# Reshaping a helical minibinder on the sheet of a Bet v 1 domain

The surface covered by the binder was mainly a stretch of β-sheet on a Bet v 1 domain-containing protein from rosids. Its strands mixed nonpolar side chains with charged and polar ones, and offered backbone groups for hydrogen bonding.

Target sequence: MAQSSLCGNLQVEIETKAPAGKLHEAFCKAYDIPKACPEKVKSVDLQEGEWGTVGSITTWTYLIEGKPEICKMMTEAVDYDNKSQTFKTIGGDILKYYKSFKYSMKVIPKDEGSLLHISLEYEKLNNEVPDPNSMLDLVTSSCKDVDTYLTRA

Starting minibinder, 93 residues: SLVDELVERLFEEFEPSVDSLFEAFEEIIEEGDFDDEDAEELFYEVFEAYASVRSARGLNDPDLTSEERQAVRREVIKEVLEELLELLEARRQ

The predicted pose of the binder on its target:
């Protein structure tokens, strides 16, 4: 069962104040993330395609535990009606340790605010690679910053 | 100039992006015989320079066309490479 131990996921649910559509759009079209989260996400650059569309490629620079890292993300899926999205990592530092890495989100509207469900799905290169808790922490913290940005601007 | 030659190499191999810039920079640092602490500091400084320059030049403006975005990106990379060369010259002392 060594192959099954290499595949994993981590999930988090975050209660947010922003309306679901704004929250979903901010992550899908990503260009304001560095403004919302300037201490963690330093740049998001559209390399290919259009913002927030399937097949688009963005390059992200960010600090994880104080260390600069880069990733290249392809938009694998987006559904604006159901407020979901998947980014597939196609390059960058995390692929030094993982064979595959995907970020999925779904925003569920609530009577007030939203519930943001985040999933990291991955396959490790070997069984010595730890689960990506530092990335989950970065994503969680960034989502909270974006929520604050959208509700205070 | 050396900066112009580096920019042309980056554009020939890949569409210019921050990952291509850092790959080129990593090679330069490895050839320059910097110790680990100096190399890490230089990476961080170039990382911050990229973030600052791209913001100042509006690279994330969603209203840019693809052609405009590529032109701005080339200018951002060129400016960051010029800053890198200044940082490297200052550290040769």

At the start, the binder's second helix lay against target Thr59, Ile70 and Lys72. Its third helix ran from target Leu63 and Pro68 across to Lys42 and Asp45, while the following loop and fourth helix reached target Tyr31, Leu46 and Gln47.

Each step made one or more swaps in the working design, meaning the best binder so far, and was judged against it. All structures and outcomes were computed predictions, not measurements.

## Step 1: Phenylalanine 43 to arginine

What swapping phenylalanine 43 to arginine did was boost predicted binding. On the third helix, the phenylalanine had made no lasting contact, whereas the arginine rested against target Pro68. Arginine's long, flexible stem can lie on a nonpolar ring while its charged tip stays in water, which may have suited this spot. The swap was kept.

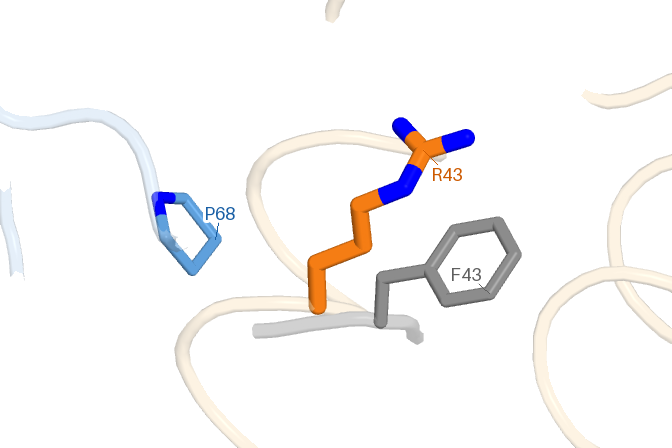
Phenylalanine 43 to arginine beside target Pro68, with the old side chain in gray, the new one in orange and the target in blue. In every panel, a dashed line is a polar contact in that particular model; the description keeps to bonds found in a majority of the models.

## Step 2: Proline 62 to tyrosine

As for proline 62 to tyrosine, this variant was predicted to bind more loosely. Both residues leaned on target Tyr31, so the contacts did not explain the loss. Proline restricts the backbone and may have held the binder's loop in a useful shape. Pro62 stayed.

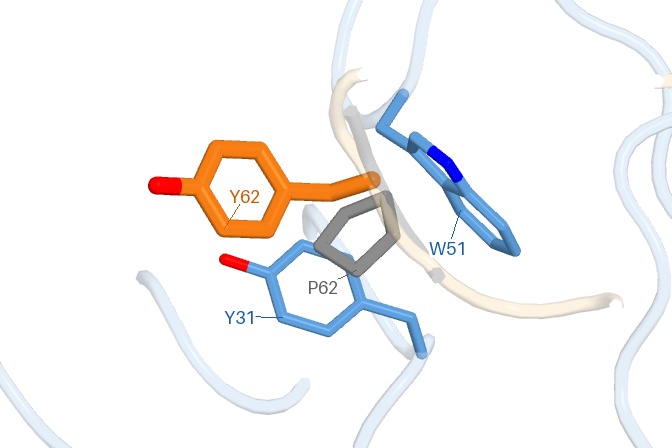
Proline 62 to tyrosine, with target Tyr31 and Trp51.

## Step 3: Glutamate 40 to leucine

In the model, binding after glutamate 40 to leucine moved upward. The glutamate had only grazed target Lys67 and Pro68. The leucine settled against Pro68, and elsewhere binder Leu59 came to rest on target Asp45. A nonpolar side chain was probably a better partner for the proline ring than a carboxylate. Leu40 joined the working design.

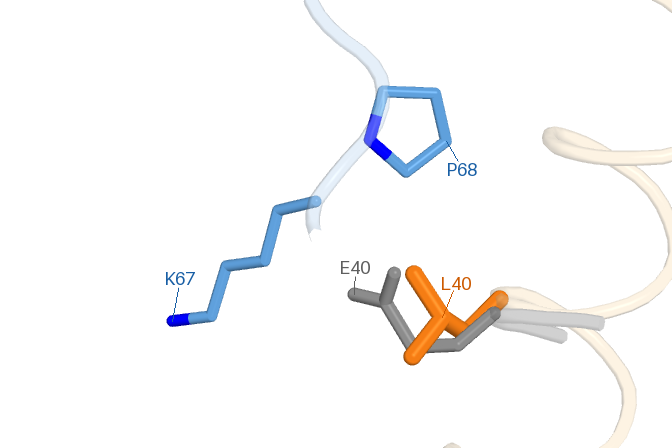
Glutamate 40 to leucine, with target Lys67 and Pro68.

## Step 4: Glutamate 15 to glycine, valine 18 to proline, phenylalanine 22 to tyrosine

Here glutamate 15 to glycine, valine 18 to proline and phenylalanine 22 to tyrosine were examined together. Predicted binding was diminished. Binder position 15 lost its faint touch on target Gln47, Pro18 reached target Asp45 and Gln47 as well as Thr59, and Tyr22 kept the old ring's partners. Binder Arg43 gained polar bonds, but Arg54 and Leu59 no longer pressed against target Asp45. Glycine loosens a backbone and proline constrains it, so the second helix may have been seated differently, although no single swap could be blamed. The set was dropped.

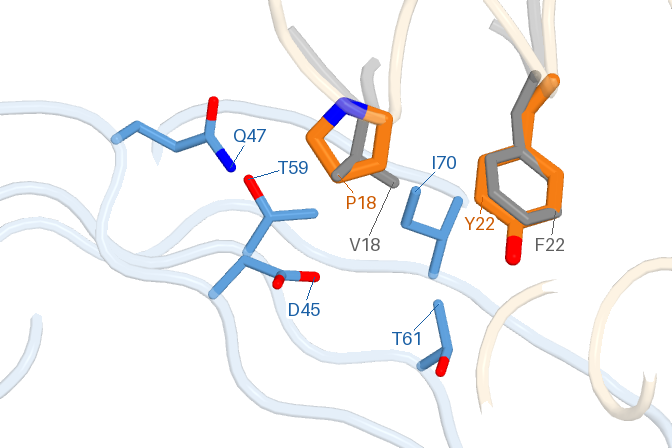
Valine 18 to proline and phenylalanine 22 to tyrosine, with target Asp45, Gln47, Thr59, Thr61 and Ile70.

## Step 5: Tyrosine 50 to arginine

Once tyrosine 50 was swapped to arginine, the design became a far weaker binder in the prediction. The tyrosine had covered target Ser43 and Asp45 and hydrogen-bonded to the latter. The variant could not be placed reliably, leaving its contacts unknown. Arginine might seem a natural partner for aspartate, but the site apparently favored a rigid ring with a hydroxyl. Tyr50 stayed.

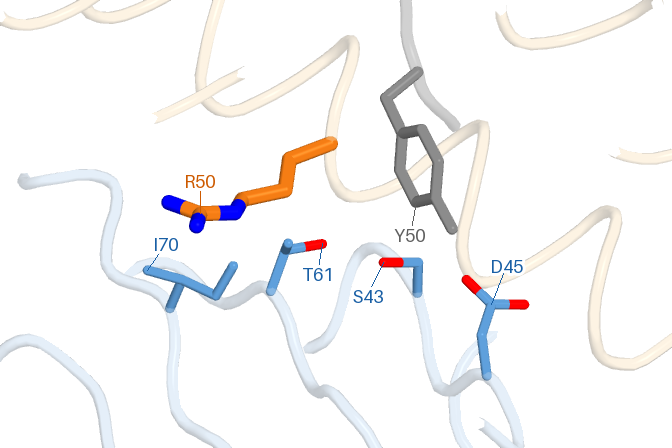
Tyrosine 50 to arginine, overlaid on the earlier design's pose, with target Ser43, Asp45, Thr61 and Ile70.

## Step 6: Asparagine 60 to glutamine

The effect of asparagine 60 to glutamine was to strengthen modelled binding. This loop residue had brushed target Tyr31 and Lys35, and the longer amide brushed Tyr31 and Asp45. Such light contacts gave no clear reason for the gain. Gln60 was carried forward.

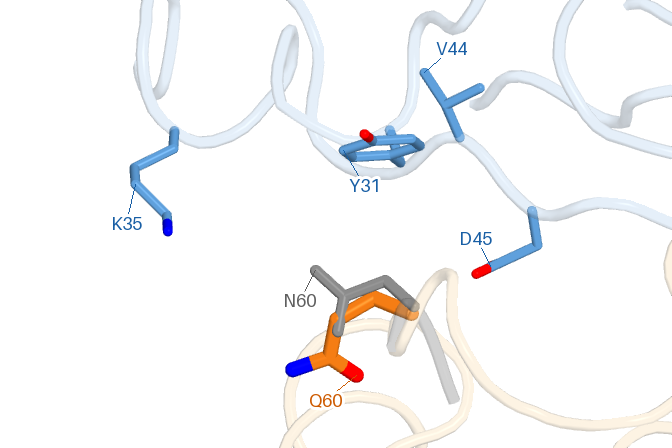
Asparagine 60 to glutamine, with target Tyr31, Lys35, Val44 and Asp45.

## Step 7: Tyrosine 44 to phenylalanine

With tyrosine 44 to phenylalanine, the binder was predicted to hold the target about as tightly as the working design did. Removing the hydroxyl removed a hydrogen bond to the backbone of target Gly66. The ring stayed on target Pro68 but left Leu63, and binder Phe47 lost touch with target Tyr62. The hydrogen bond apparently added little, perhaps because water could replace it. The swap was not adopted at this step.

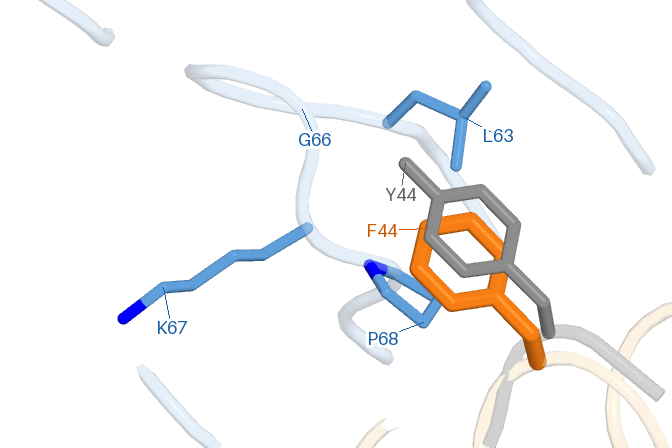
Tyrosine 44 to phenylalanine, with target Leu63, Gly66, Lys67 and Pro68.

## Step 8: Aspartate 19 to arginine, leucine 40 to tyrosine, phenylalanine 47 to histidine, leucine 59 to glutamate

After aspartate 19 to arginine, leucine 40 to tyrosine, phenylalanine 47 to histidine and leucine 59 to glutamate, computed binding moved sharply downward. No dependable arrangement of the complex emerged. Binder Asp19 had formed a salt bridge with target Lys72, and Leu59 had lain against target Asp45, so both replacements risked repulsion between like charges. Histidine also brought polarity where binder Phe47 had covered target Thr61, Tyr62, Pro68 and Glu69, and Tyr40 added bulk near that proline. Any of these could have contributed, and none was kept.

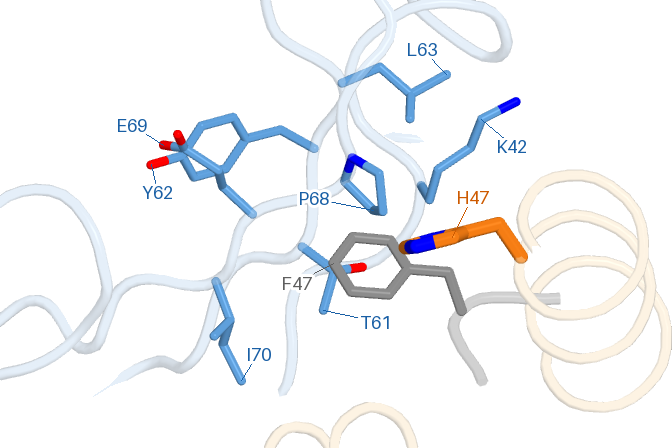
Phenylalanine 47 to histidine, with target residues including Thr61, Tyr62, Pro68 and Glu69.

## Step 9: Valine 18 to isoleucine

This step examined valine 18 to isoleucine. Predicted binding was essentially unaffected. Both residues touched target Thr59 and made a backbone hydrogen bond to target Gln47. Isoleucine also reached target Asp45, but extra hydrocarbon beside a carboxylate probably offered little. Val18 remained.

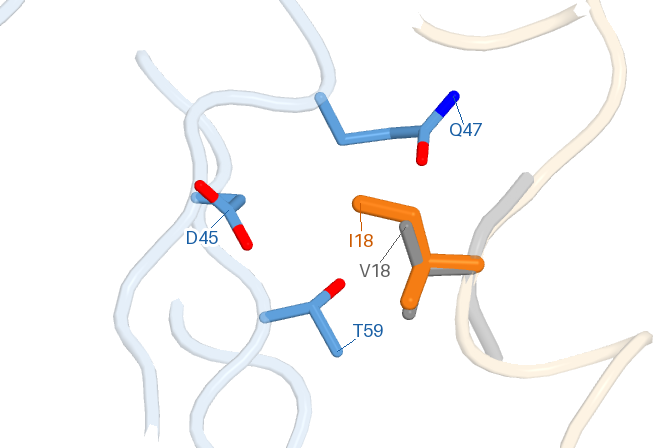
Valine 18 to isoleucine, with target Asp45, Gln47 and Thr59.

## Step 10: Aspartate 19 to leucine, tyrosine 44 to phenylalanine, phenylalanine 47 to methionine

Once aspartate 19 to leucine, tyrosine 44 to phenylalanine and phenylalanine 47 to methionine were introduced, the design became a tighter binder in the model. Binder position 19 gave up its salt bridge to target Lys72, and the leucine instead lay across target Ile70, Lys72, Gly91 and Gly92. The flexible Met47 kept target Thr61, Pro68 and Glu69 while trading Tyr62 for Lys42 and Ile70. Binder Phe44 stayed on target Leu63 and Pro68 without the bond to Gly66. Elsewhere, binder Glu15 and Arg43 gained hydrogen bonds to target Gln47 and Pro68, respectively.

Because the swap at 44 had been neutral alone, broader nonpolar contact at 19 or 47 was a plausible cause, though neither was isolated. All three entered the working design.

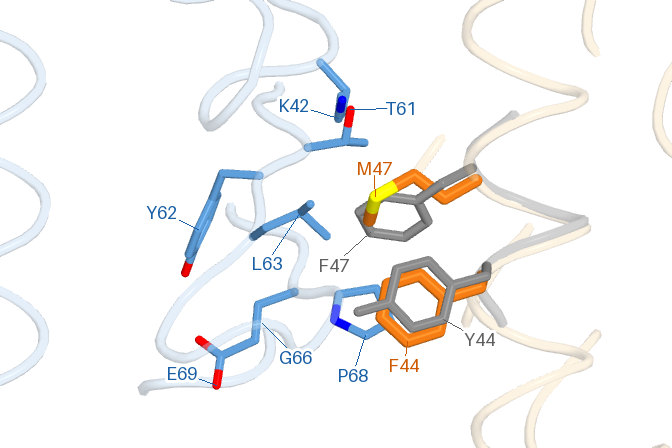
Phenylalanine 47 to methionine and tyrosine 44 to phenylalanine, with target residues including Lys42, Thr61, Leu63 and Pro68.

## Step 11: Arginine 54 to serine

What arginine 54 to serine did was reduce predicted binding. From the third helix, the arginine had lain along target Ser43, hydrogen-bonded to the backbone of Val44 and formed a salt bridge with Asp45. Serine only skimmed Ser43 and was presumably too short to replace those bonds. Arg54 was retained.

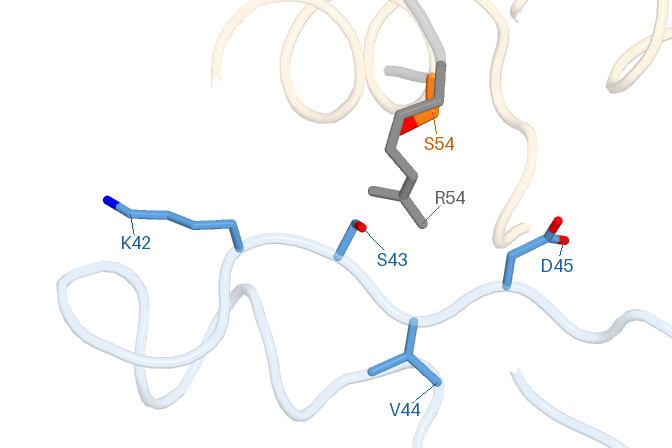
Arginine 54 to serine, with target Lys42, Ser43, Val44 and Asp45.

## Step 12: Glutamate 37 to aspartate

As for glutamate 37 to aspartate, the variant was expected to bind much like the working design. Neither side chain engaged the target steadily from this part of the third helix, and the charge was unchanged. Some packing shifted elsewhere with no evident net effect. Glu37 stayed.

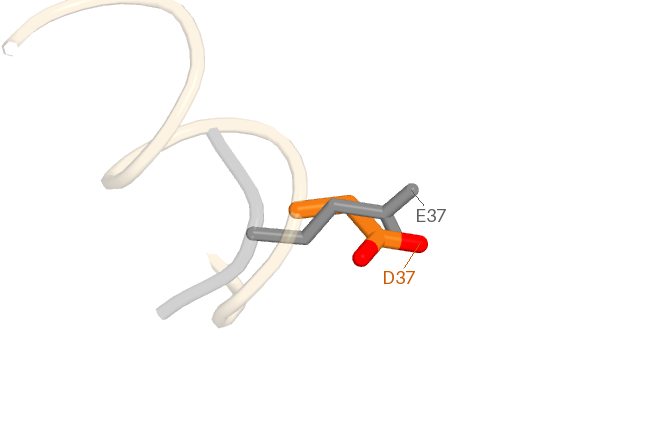
Glutamate 37 to aspartate, with no target residue near enough to be drawn.

## Step 13: Phenylalanine 44 to leucine, tyrosine 50 to isoleucine, alanine 51 to serine, arginine 69 to leucine

According to the model, binding after phenylalanine 44 to leucine, tyrosine 50 to isoleucine, alanine 51 to serine and arginine 69 to leucine fell steeply. The binder's position became uncertain. Its Phe44 had covered target Leu63, Gly66 and Pro68, its Tyr50 had bonded to Asp45, its Ala51 had grazed Lys42, and its Arg69 had rested on Leu46. Losing Tyr50 was a reasonable suspect given step 5, but the effects could not be separated. The set was discarded.

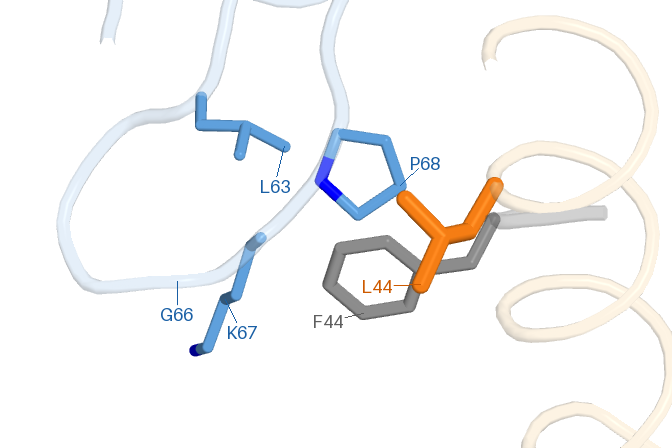
Phenylalanine 44 to leucine, with target Leu63, Gly66, Lys67 and Pro68.

## Step 14: Glutamate 13 to lysine, glutamate 15 to aspartate, serine 20 to aspartate, glutamate 26 to aspartate

Here glutamate 13 to lysine, glutamate 15 to aspartate, serine 20 to aspartate and glutamate 26 to aspartate were examined. Computed binding was enhanced. In the binder's loop, Asp15 kept the backbone hydrogen bond to target Gln47 and added a side-chain bond, and binder Arg73 gained a bond to the same glutamine. Binder positions 13 and 20 had no stable contact before or after, while Asp26 sat near the like charge of target Asp93. The richer network around Gln47 may have outweighed that repulsion, but the credit belonged to the group. All four were kept.

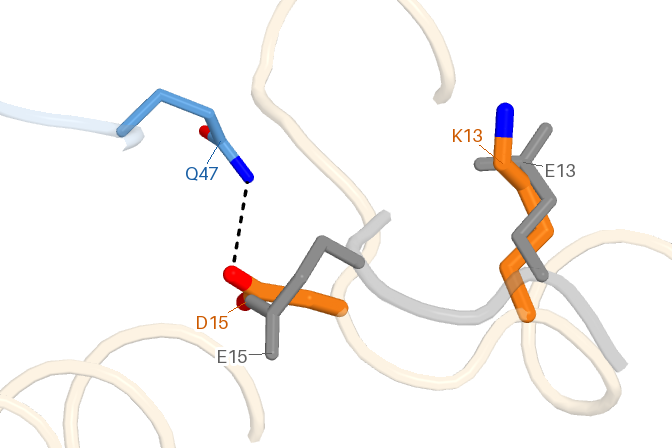
Glutamate 15 to aspartate and glutamate 13 to lysine, with target Gln47.

## Step 15: Phenylalanine 22 to methionine, methionine 47 to glutamate, proline 62 to tryptophan, arginine 73 to tyrosine

Once phenylalanine 22 to methionine, methionine 47 to glutamate, proline 62 to tryptophan and arginine 73 to tyrosine were in place, predicted binding became far weaker. The model found no trustworthy placement. Glutamate at binder position 47 would have put a charge in the broad patch that methionine had covered, probably a costly place to shed water. The other swaps disturbed the binder's partners for target Ile70, Tyr31, Leu46 and Gln47, so the cause remained open. The working design was unchanged.

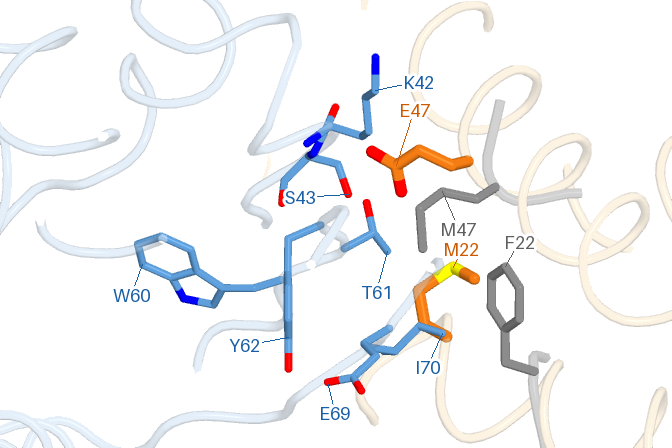
Methionine 47 to glutamate and phenylalanine 22 to methionine, overlaid on the earlier design's pose, with target residues including Lys42, Thr61, Glu69 and Ile70.

## Step 16: Aspartate 15 to threonine, arginine 43 to histidine, glutamate 48 to aspartate, arginine 73 to alanine

The joint effect of aspartate 15 to threonine, arginine 43 to histidine, glutamate 48 to aspartate and arginine 73 to alanine was to reduce modelled binding. Binder Thr15 and Ala73 lacked their predecessors' hydrogen bonds around target Gln47. Binder His43 made neither the bond to the backbone of target Pro68 nor the salt bridge to Asp93, and binder Asp48 no longer paired with target Lys42. Lost polar bonds probably explained the decline, despite a new one from binder Arg69 to the backbone of target Leu46. The swaps were set aside.

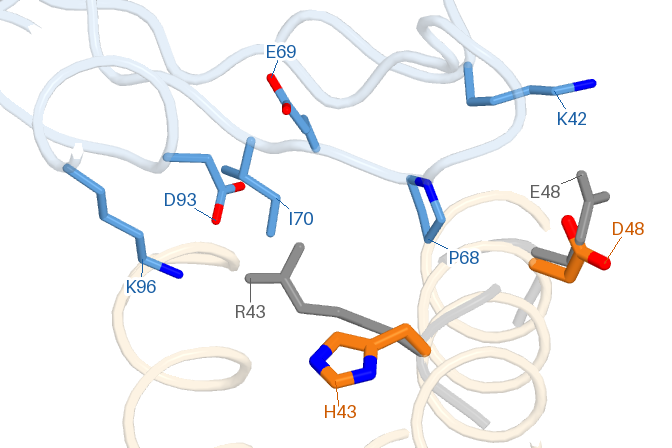
Arginine 43 to histidine and glutamate 48 to aspartate, with target residues including Lys42, Pro68, Asp93 and Lys96.

## The resulting design

The best design came from step 14 and carried the swaps of steps 1, 3, 6, 10 and 14. It was predicted to bind far better than the starting binder, with a confidently modelled interface.

Final sequence: SLVDELVERLFEKFDPSVLDLFEAFDEIIEEGDFDDEDALELRFEVMEAYASVRSARGLQDPDLTSEERQAVRREVIKEVLEELLELLEARRQ

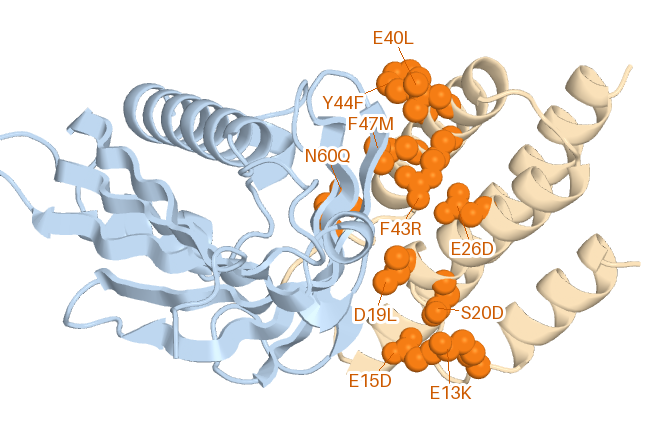
The whole final complex, with the target in pale blue, the binder in pale orange and side chains that differ from the start as orange spheres.

## What the target wanted from a binder

The predictions favored nonpolar cover over target Leu63, Pro68 and Ile70, supplied by binder Leu19, Phe22, Leu40, Phe44 and Met47. The hydroxyl at binder position 44 was dispensable, and position 18 accepted valine or isoleucine.

Along the target strand from Lys42 to Gln47, they favored polar side chains of suitable reach. The clearest cases were binder Tyr50 and Arg54, both bonded to target Asp45. Grouped swaps gave less direct support to binder Glu48 at target Lys42, and to binder Asp15 and Arg73 at target Gln47. Elsewhere on the binder, arginine was preferred at 43, where it came to link target Pro68 and Asp93, along with glutamine at 60 and proline at 62.

The predictions argued against trading Tyr50 for arginine, shortening Arg54 or putting an aromatic ring in place of Pro62. More tentatively, they disfavored a polar or charged residue at binder position 47, and side chains too short to preserve the salt bridges and hydrogen bonds around the nonpolar patch.